# Redesigning a minibinder against a rhodanese-like protein

The target is a rhodanese-like domain-containing protein from a Chitinophagales bacterium.

Target sequence: MNTMIPSITLHELKNLLEKDHEKVLLIDVRSKEEFETQHIPGAVNIPASELKELEQNSTERKTIVTICNHGGNRSQNAAQAFRDSGAKNSHYLEGGTAGWFDQETKVSSIH

Starting binder sequence: MSSKNGGFSLAFMILMALINKFRKKLKELLKHPHSPGRKEAIKDMEESIDNLERNVKNHGQLSKEERKFLLKEIKKLREMLEKVKAQ

Predicted complex (target, then binder):
């Protein structure tokens, strides 16, 4: 069954990072190899297979943003897993890593 | 005592949870030196620890004290991995 999992857009993420970088934790859930090839700066790599049964007990209200290649199932499932474990402000990144770097290329081309 | 400096960052909590999960897996490998798939599990664990250490070294949201603590825990994980590999 397709459930709507909260997302954040590239524009929203860039705004959050500019406003308060410390309030956002970027978690790239792709494989180590995919991450090493190219990843959003500042992201920590926790492959989706390693997220099973992970517990957290932070009292901070930081936003977790889960990232895969295009905002597909890996990142959506990861955001849900974090929410199920208590991190209620978890979102997946629409467009993922590909979207992030396409936007940077687009910005550079305008110059 | 004081709550102002007693909280750990979200990044620290998540990375520490990962360390605890890896420690549990290493303990199981030590207890079962003849388990099927052991060689693959060791290789996967070594790659996971390498990746974890890279995350800890490079993540800017960790305080200096948090980073130092996590790296010390990772060293303990590597010592356990060496015991597992020696079996």
């Amino acid at each position: 069954m397709n459930t709507m999992i909260p997302s954040i857009t590239l524009h929203e993420l860039k705004n959050l990072l500019e406003k308060d970088h410390e309030k956002v934790l970027l978690i790239d859930v792709r494989s180590k190899e995919e991450f090493e090839t190219q990843h959003i700066p500042g992201a920590v790599n926790i492959p989706a297979s390693e997220l099973k049964e992970l517990e957290q007990n932070s009292t901070e209200r930081k936003t977790i943003v889960t990232i895969c290649n295009h905002g597909g199932n890996r990142s959506q499932n990861a955001a849900q897993a974090f929410r199920d474990s208590g991190a209620k402000n978890s979102h997946y990144l629409e467009g993922g890593t590909a979207g992030w770097f396409d936007q940077e290329t687009k910005v550079s081309s305008i110059h | 005592m004081s709550s102002k400096n007693g909280g750990f960052s979200l990044a620290f909590m998540i990375l520490m949870a990962l360390i605890n999960k890896f420690r549990k897996k290493l303990k199981e490998l030590l207890k079962h030196p003849h388990s099927p798939g052991r060689k693959e599990a060791i290789k996967d664990m070594e790659e996971s620890i390498d990746n974890l250490e890279r995350n800890v070294k490079n993540h800017g949201q960790l305080s200096k004290e948090e980073r130092k603590f996590l790296l010390k825990e990772i060293k303990k994980l590597r010592e356990m991995l060496e015991k597992v590999k020696a079996q």

All structures and binding outcomes here are computed predictions, not laboratory measurements.

## Step 1: alanine 17 to glycine, glutamine 61 to leucine

With these two replacements, the binder is predicted to bind far more weakly than the starting design, which remains the parent. In the parent, Ala17 on the first helix rests against target Leu54, while Gln61, in a loop, hydrogen bonds to the backbone of target His21 and Val24.

The variant has no reliable placement on the target. Glycine removes a methyl group and tends to loosen helices, and a leucine side chain cannot hydrogen bond, so either could be responsible.

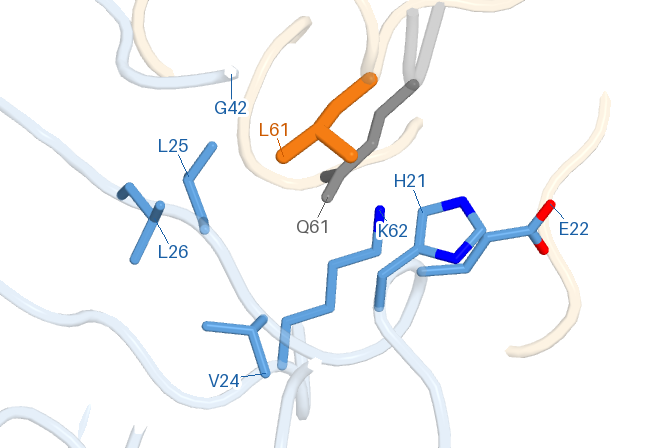
Glutamine 61 to leucine near target His21, Val24 and Leu25, with the old side chain in gray, the new one in orange and target residues in blue. In every panel, a dashed line is a polar contact in that particular model; some don't hold up in repeat predictions, and the text doesn't count them.

## Step 2: alanine 11 to leucine, glutamate 47 to aspartate, asparagine 51 to aspartate

This set is predicted to be very harmful. Binder Leu11 keeps alanine's contact with target Leu25 and also reaches Val44. On the second helix, Asp47 loses a faint contact with target Lys32, while Asp51 forms a salt bridge to that lysine but gives up asparagine's hydrogen bond to target Asn45.

Binder Asn55 also fits less closely against Asn45. The fit around that target strand may matter more than an added charge pair.

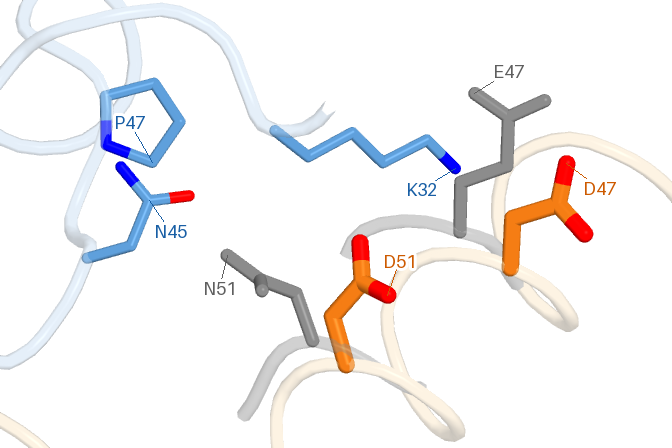
Asparagine 51 to aspartate and glutamate 47 to aspartate, with target Lys32, Asn45 and Pro47.

## Step 3: phenylalanine 22 to alanine, serine 48 to arginine, asparagine 51 to tryptophan

The result is a much poorer predicted binder. Some new contacts look attractive: binder Arg48 replaces serine's hydrogen bond to target Glu50 with a salt bridge, and Trp51 lies across target Lys32, Asn45 and Pro47.

However, Ala22 cannot reach Glu50 as phenylalanine does, binder Lys21 loses its hydrogen bonds to the backbone of target Glu50 and Lys52, and binder Asn55 leaves target Val44. These losses plausibly outweigh the gains.

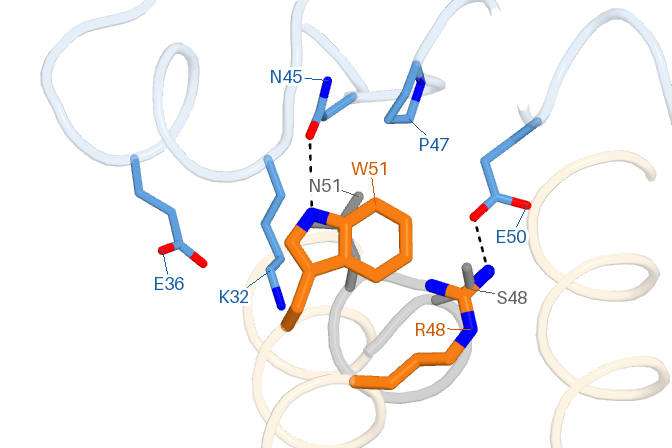
Asparagine 51 to tryptophan and serine 48 to arginine, beside target Lys32, Asn45, Pro47 and Glu50.

## Step 4: leucine 10 to tryptophan, phenylalanine 22 to arginine, glutamine 61 to tyrosine

Together these are predicted to diminish binding sharply. The parent's Leu10 nestles among target Leu25, Lys62 and Ile64, where tryptophan may be too bulky. Arginine at binder position 22 could in principle pair with target Glu50, but the variant's binding geometry is too uncertain to tell. The amide of binder Gln61 is also removed again.

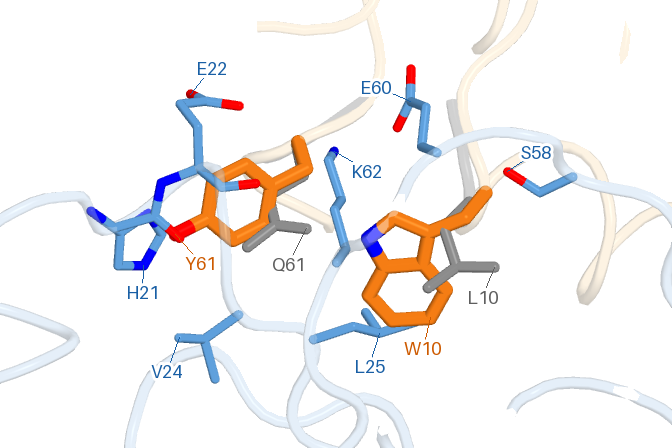
Leucine 10 to tryptophan and glutamine 61 to tyrosine, overlaid on the parent's pose near target His21, Leu25 and Lys62.

## Step 5: lysine 24 to arginine, glutamine 61 to tyrosine

By the score, this pair is far inferior to the parent, and no dependable complex emerges. Binder Lys24 has no persistent target contact in the parent, and arginine preserves its charge. Suspicion therefore falls on Tyr61, whose ring may not fit where glutamine meets the target backbone, although neither replacement is tested alone.

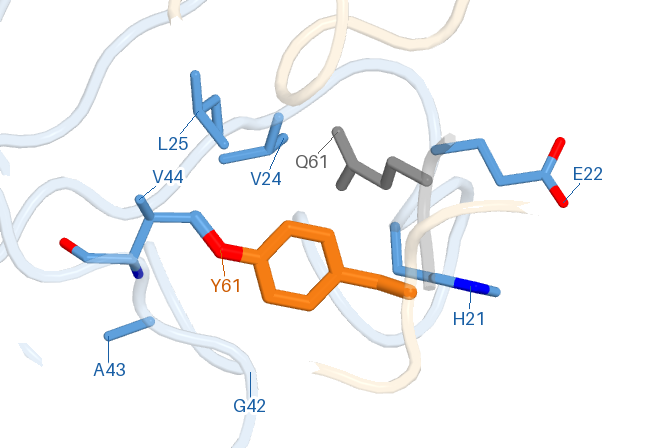
Glutamine 61 to tyrosine, with target His21, Glu22, Val24 and Leu25.

## Step 6: leucine 10 to isoleucine, glutamine 61 to leucine

Much weaker binding is predicted here too, with no trustworthy pose to inspect. Isoleucine branches closer to the backbone than leucine and might sit differently against target Leu25, Lys62 and Ile64. Still, every variant so far that lacks binder Gln61 also lacks a clear placement, which suggests that its backbone hydrogen bonding helps position the binder.

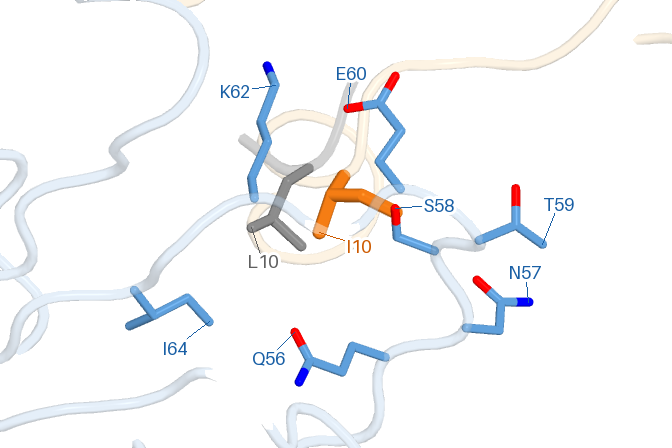
Leucine 10 to isoleucine, superimposed on the parent's pose beside target Glu60, Lys62 and Ile64.

## Step 7: glycine 7 to glutamate, glutamate 47 to serine

These replacements are predicted to boost binding, and the variant becomes the parent. Binder position 7, in a loop, makes no lasting target contact either way, and Ser47 only grazes target Lys32, as glutamate does.

The visible gain is elsewhere, where binder Arg54 now lies against target Phe35. Arginine's flat, charged end generally suits an aromatic neighbor, but the contacts do not explain how either replacement brings this about.

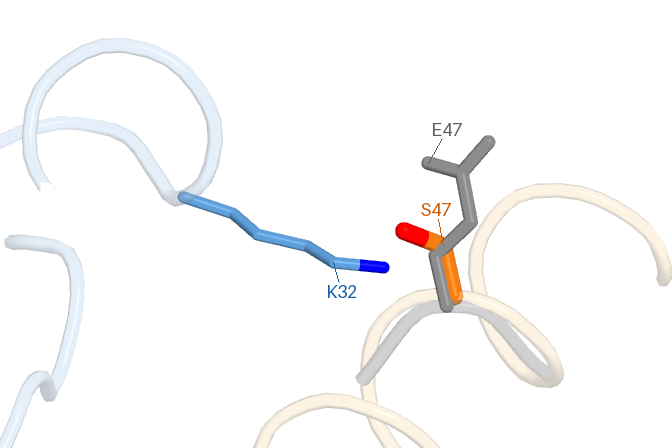
Glutamate 47 to serine, next to target Lys32.

## Step 8: alanine 17 to glycine, lysine 21 to alanine, lysine 57 to arginine

Against the new parent, this is a far poorer predicted binder. Gly17 loses alanine's snug fit against target Leu54 and Gln56. Ala21 touches target Glu53 but cannot reproduce lysine's hydrogen bonds to the backbone of target Glu50 and Lys52, or its contact with Leu54.

Binder position 57 stays out of the interface, and Arg54 slips off target Phe35. Trimming the side chains around Leu54 is the likeliest cost.

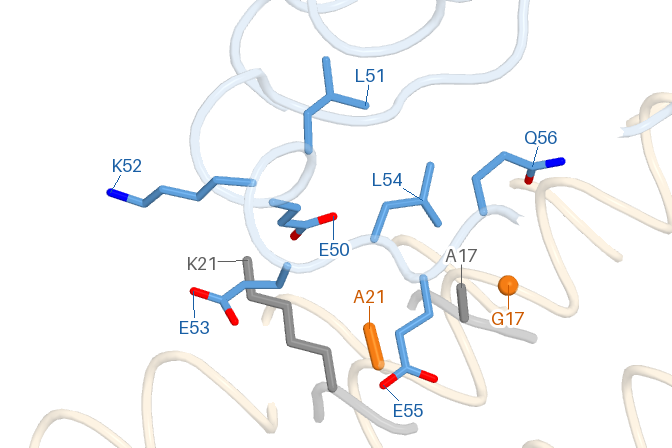
Lysine 21 to alanine and alanine 17 to glycine, along target Glu50 through Gln56.

## Step 9: leucine 15 to phenylalanine, lysine 24 to arginine, histidine 59 to tyrosine

This variant is predicted to bind more tightly, so all three replacements pass into the parent. Binder Leu15 and His59 only skim the target, whereas Phe15 sits firmly against target Val44 and Tyr59 covers both Leu25 and Val44. Binder Leu18 also gains contact with target Ile46.

There are losses: Arg24 lacks the salt bridge to target Glu55 that Lys24 makes in the step 7 design, and binder Gln61 releases target Val24 while holding on to His21. Fuller coverage of the hydrophobic strand residues probably more than compensates.

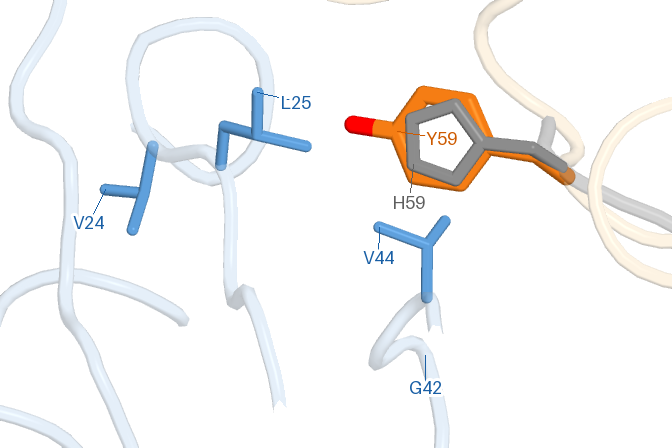
Histidine 59 to tyrosine, with target Val24, Leu25, Gly42 and Val44.

## Step 10: aspartate 50 to asparagine, arginine 54 to lysine, glutamine 61 to glutamate

The combination is predicted to be strongly harmful. Binder Lys54 preserves the salt bridge to target Glu36, but loses arginine's contact with target Phe35 and sits near the like charge of target Lys32.

Binder Glu61 no longer bonds to the backbone of target His21, consistent with a carboxylate lacking glutamine's hydrogen bond donor. Binder position 50 stays at the fringe of Lys32. Similar-looking side chains can offer quite different chemistry.

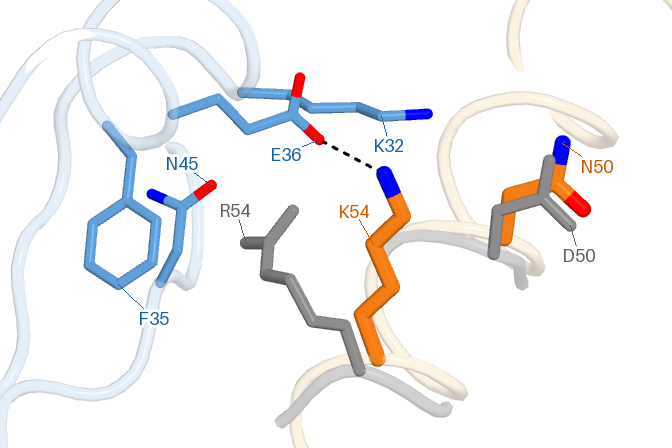
Arginine 54 to lysine and aspartate 50 to asparagine, near target Lys32, Phe35 and Glu36.

## Step 11: asparagine 20 to histidine, lysine 21 to alanine

Predicted binding is greatly diminished. Neither residue at binder position 20 engages the target. Ala21 again forfeits the backbone hydrogen bonds to target Glu50 and Lys52, and both it and binder Ala17 lose contact with target Leu54. Read alongside step 8, this suggests that lysine contributes through both its charged tip and its hydrocarbon stem.

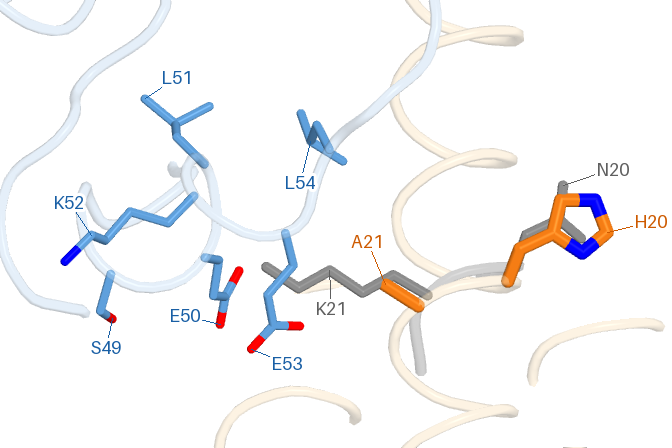
Lysine 21 to alanine and asparagine 20 to histidine, with target Glu50, Lys52, Glu53 and Leu54.

## Step 12: aspartate 50 to asparagine, tyrosine 59 to phenylalanine

This design is far inferior by the score, and the contacts do not show why. Binder Phe59 still covers target Leu25 and Val44, Asn50 loses only a marginal contact with target Lys32, and Gln61 even regains its bond to target Val24. The tyrosine hydroxyl or the aspartate's charge near Lys32 could matter.

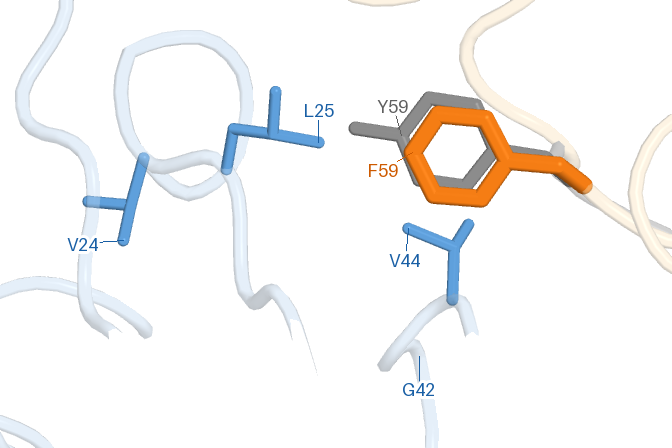
Tyrosine 59 to phenylalanine, beside target Leu25 and Val44.

## Step 13: phenylalanine 15 to lysine, asparagine 51 to tyrosine, asparagine 55 to methionine

These replacements give a much poorer predicted binder, with no convincing docked arrangement. In the parent, Asn51 and Asn55 both hydrogen bond to the backbone of target Asn45, and Asn51 also bonds to its side chain. The variant removes both amides and puts a charge at the position facing hydrophobic target Val44, any of which could disrupt the fit.

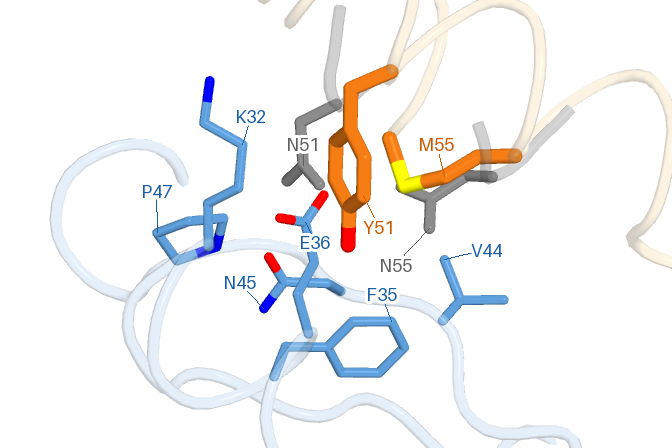
Asparagine 51 to tyrosine and asparagine 55 to methionine, with target Lys32, Val44 and Asn45.

## Step 14: lysine 21 to histidine, asparagine 51 to threonine, arginine 54 to aspartate

The variant is predicted to bind much more weakly, and its position on the target is unresolved. Judging from the parent, His21 may be too short to reach the backbone of target Glu50 and Lys52, and Thr51 too short for target Asn45. Asp54 would set a negative charge opposite target Glu36, where arginine makes a salt bridge.

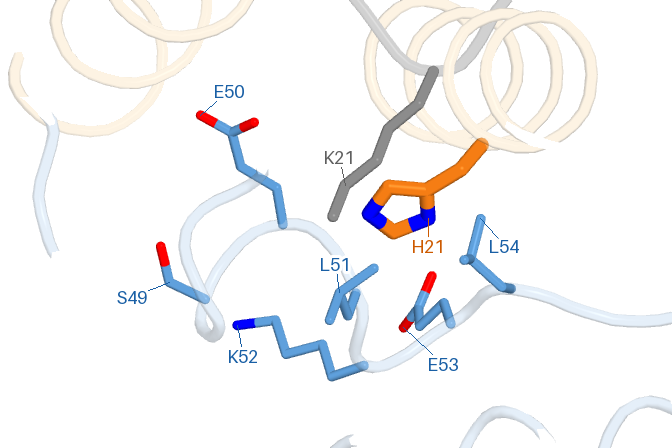
Lysine 21 to histidine, near target Glu50, Lys52 and Leu54.

## Step 15: phenylalanine 15 to tryptophan, lysine 21 to glutamine, asparagine 51 to tyrosine

This trio is predicted to be very harmful and leaves the complex poorly defined. Binder Gln21 can donate hydrogen bonds but lacks lysine's charge and reach, while Trp15 and Tyr51 may crowd target Val44 and Asn45. Their separate effects cannot be distinguished.

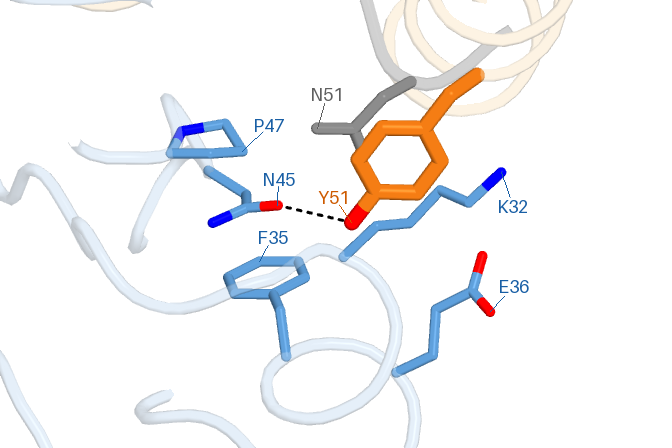
Asparagine 51 to tyrosine, among target Lys32, Asn45 and Pro47.

## Step 16: methionine 13 to alanine, phenylalanine 15 to leucine, tyrosine 59 to phenylalanine

The variant is inferior by the score, though less severely, and the parent stands. Binder Ala13 meets target Ser58, whereas the parent's methionine has no stable partner, and Phe59 retains contact with target Leu25 and Val44. Binder Leu10 and Gln61 gain hydrogen bonds to target Glu60 and Val24, respectively.

Leu15, however, hardly reaches Val44. That lost packing may contribute, as may the missing tyrosine hydroxyl, shared with step 12.

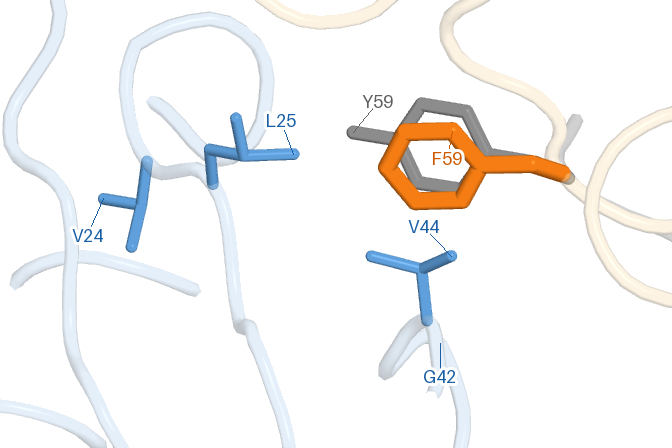
Tyrosine 59 to phenylalanine, with target Val24, Leu25, Gly42 and Val44.

## The resulting design

The best design comes from step 9 and is a far better predicted binder than the start. It carries glycine 7 to glutamate, leucine 15 to phenylalanine, lysine 24 to arginine, glutamate 47 to serine and histidine 59 to tyrosine.

Final sequence: MSSKNGEFSLAFMIFMALINKFRRKLKELLKHPHSPGRKEAIKDMESSIDNLERNVKNYGQLSKEERKFLLKEIKKLREMLEKVKAQ

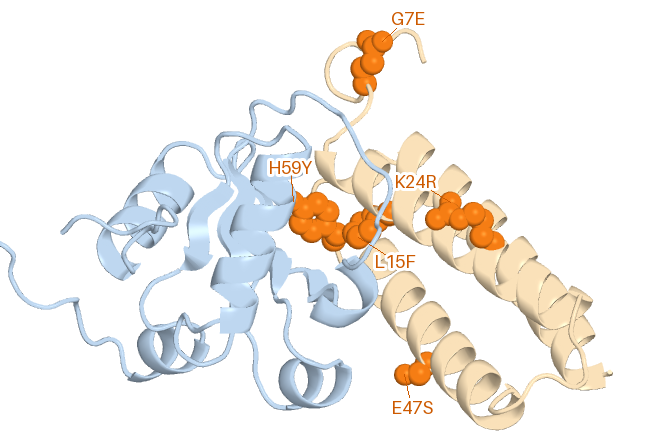
The whole final complex, with the target in pale blue, the binder in pale orange and side chains that differ from the start as orange spheres.

## What this target wants from a binder

Because every step combines replacements, preferences at single positions are inferences. The predictions favor hydrophobic coverage of target Leu25, Val44, Ile46, Leu54, Ile64 and Phe82. Binder Leu10, Ala11, Ile14, Ala17 and Leu18 supply much of it, joined by the aromatic rings of Phe15 and Tyr59 over Val44.

They also favor polar side chains that reach the target backbone: binder Lys21 at target Glu50 and Lys52, the small amides of Asn51 and Asn55 at target Asn45, and Gln61 at target His21. Arginine suits binder position 54, where it engages both target Phe35 and Glu36.

The predictions argue against shortening binder Lys21, exchanging those amides for acidic or hydrophobic groups, placing glycine at position 17, or putting a charge opposite target Val44. An extra salt bridge or a larger ring is not expected to pay off when it costs this hydrogen bonding on balance.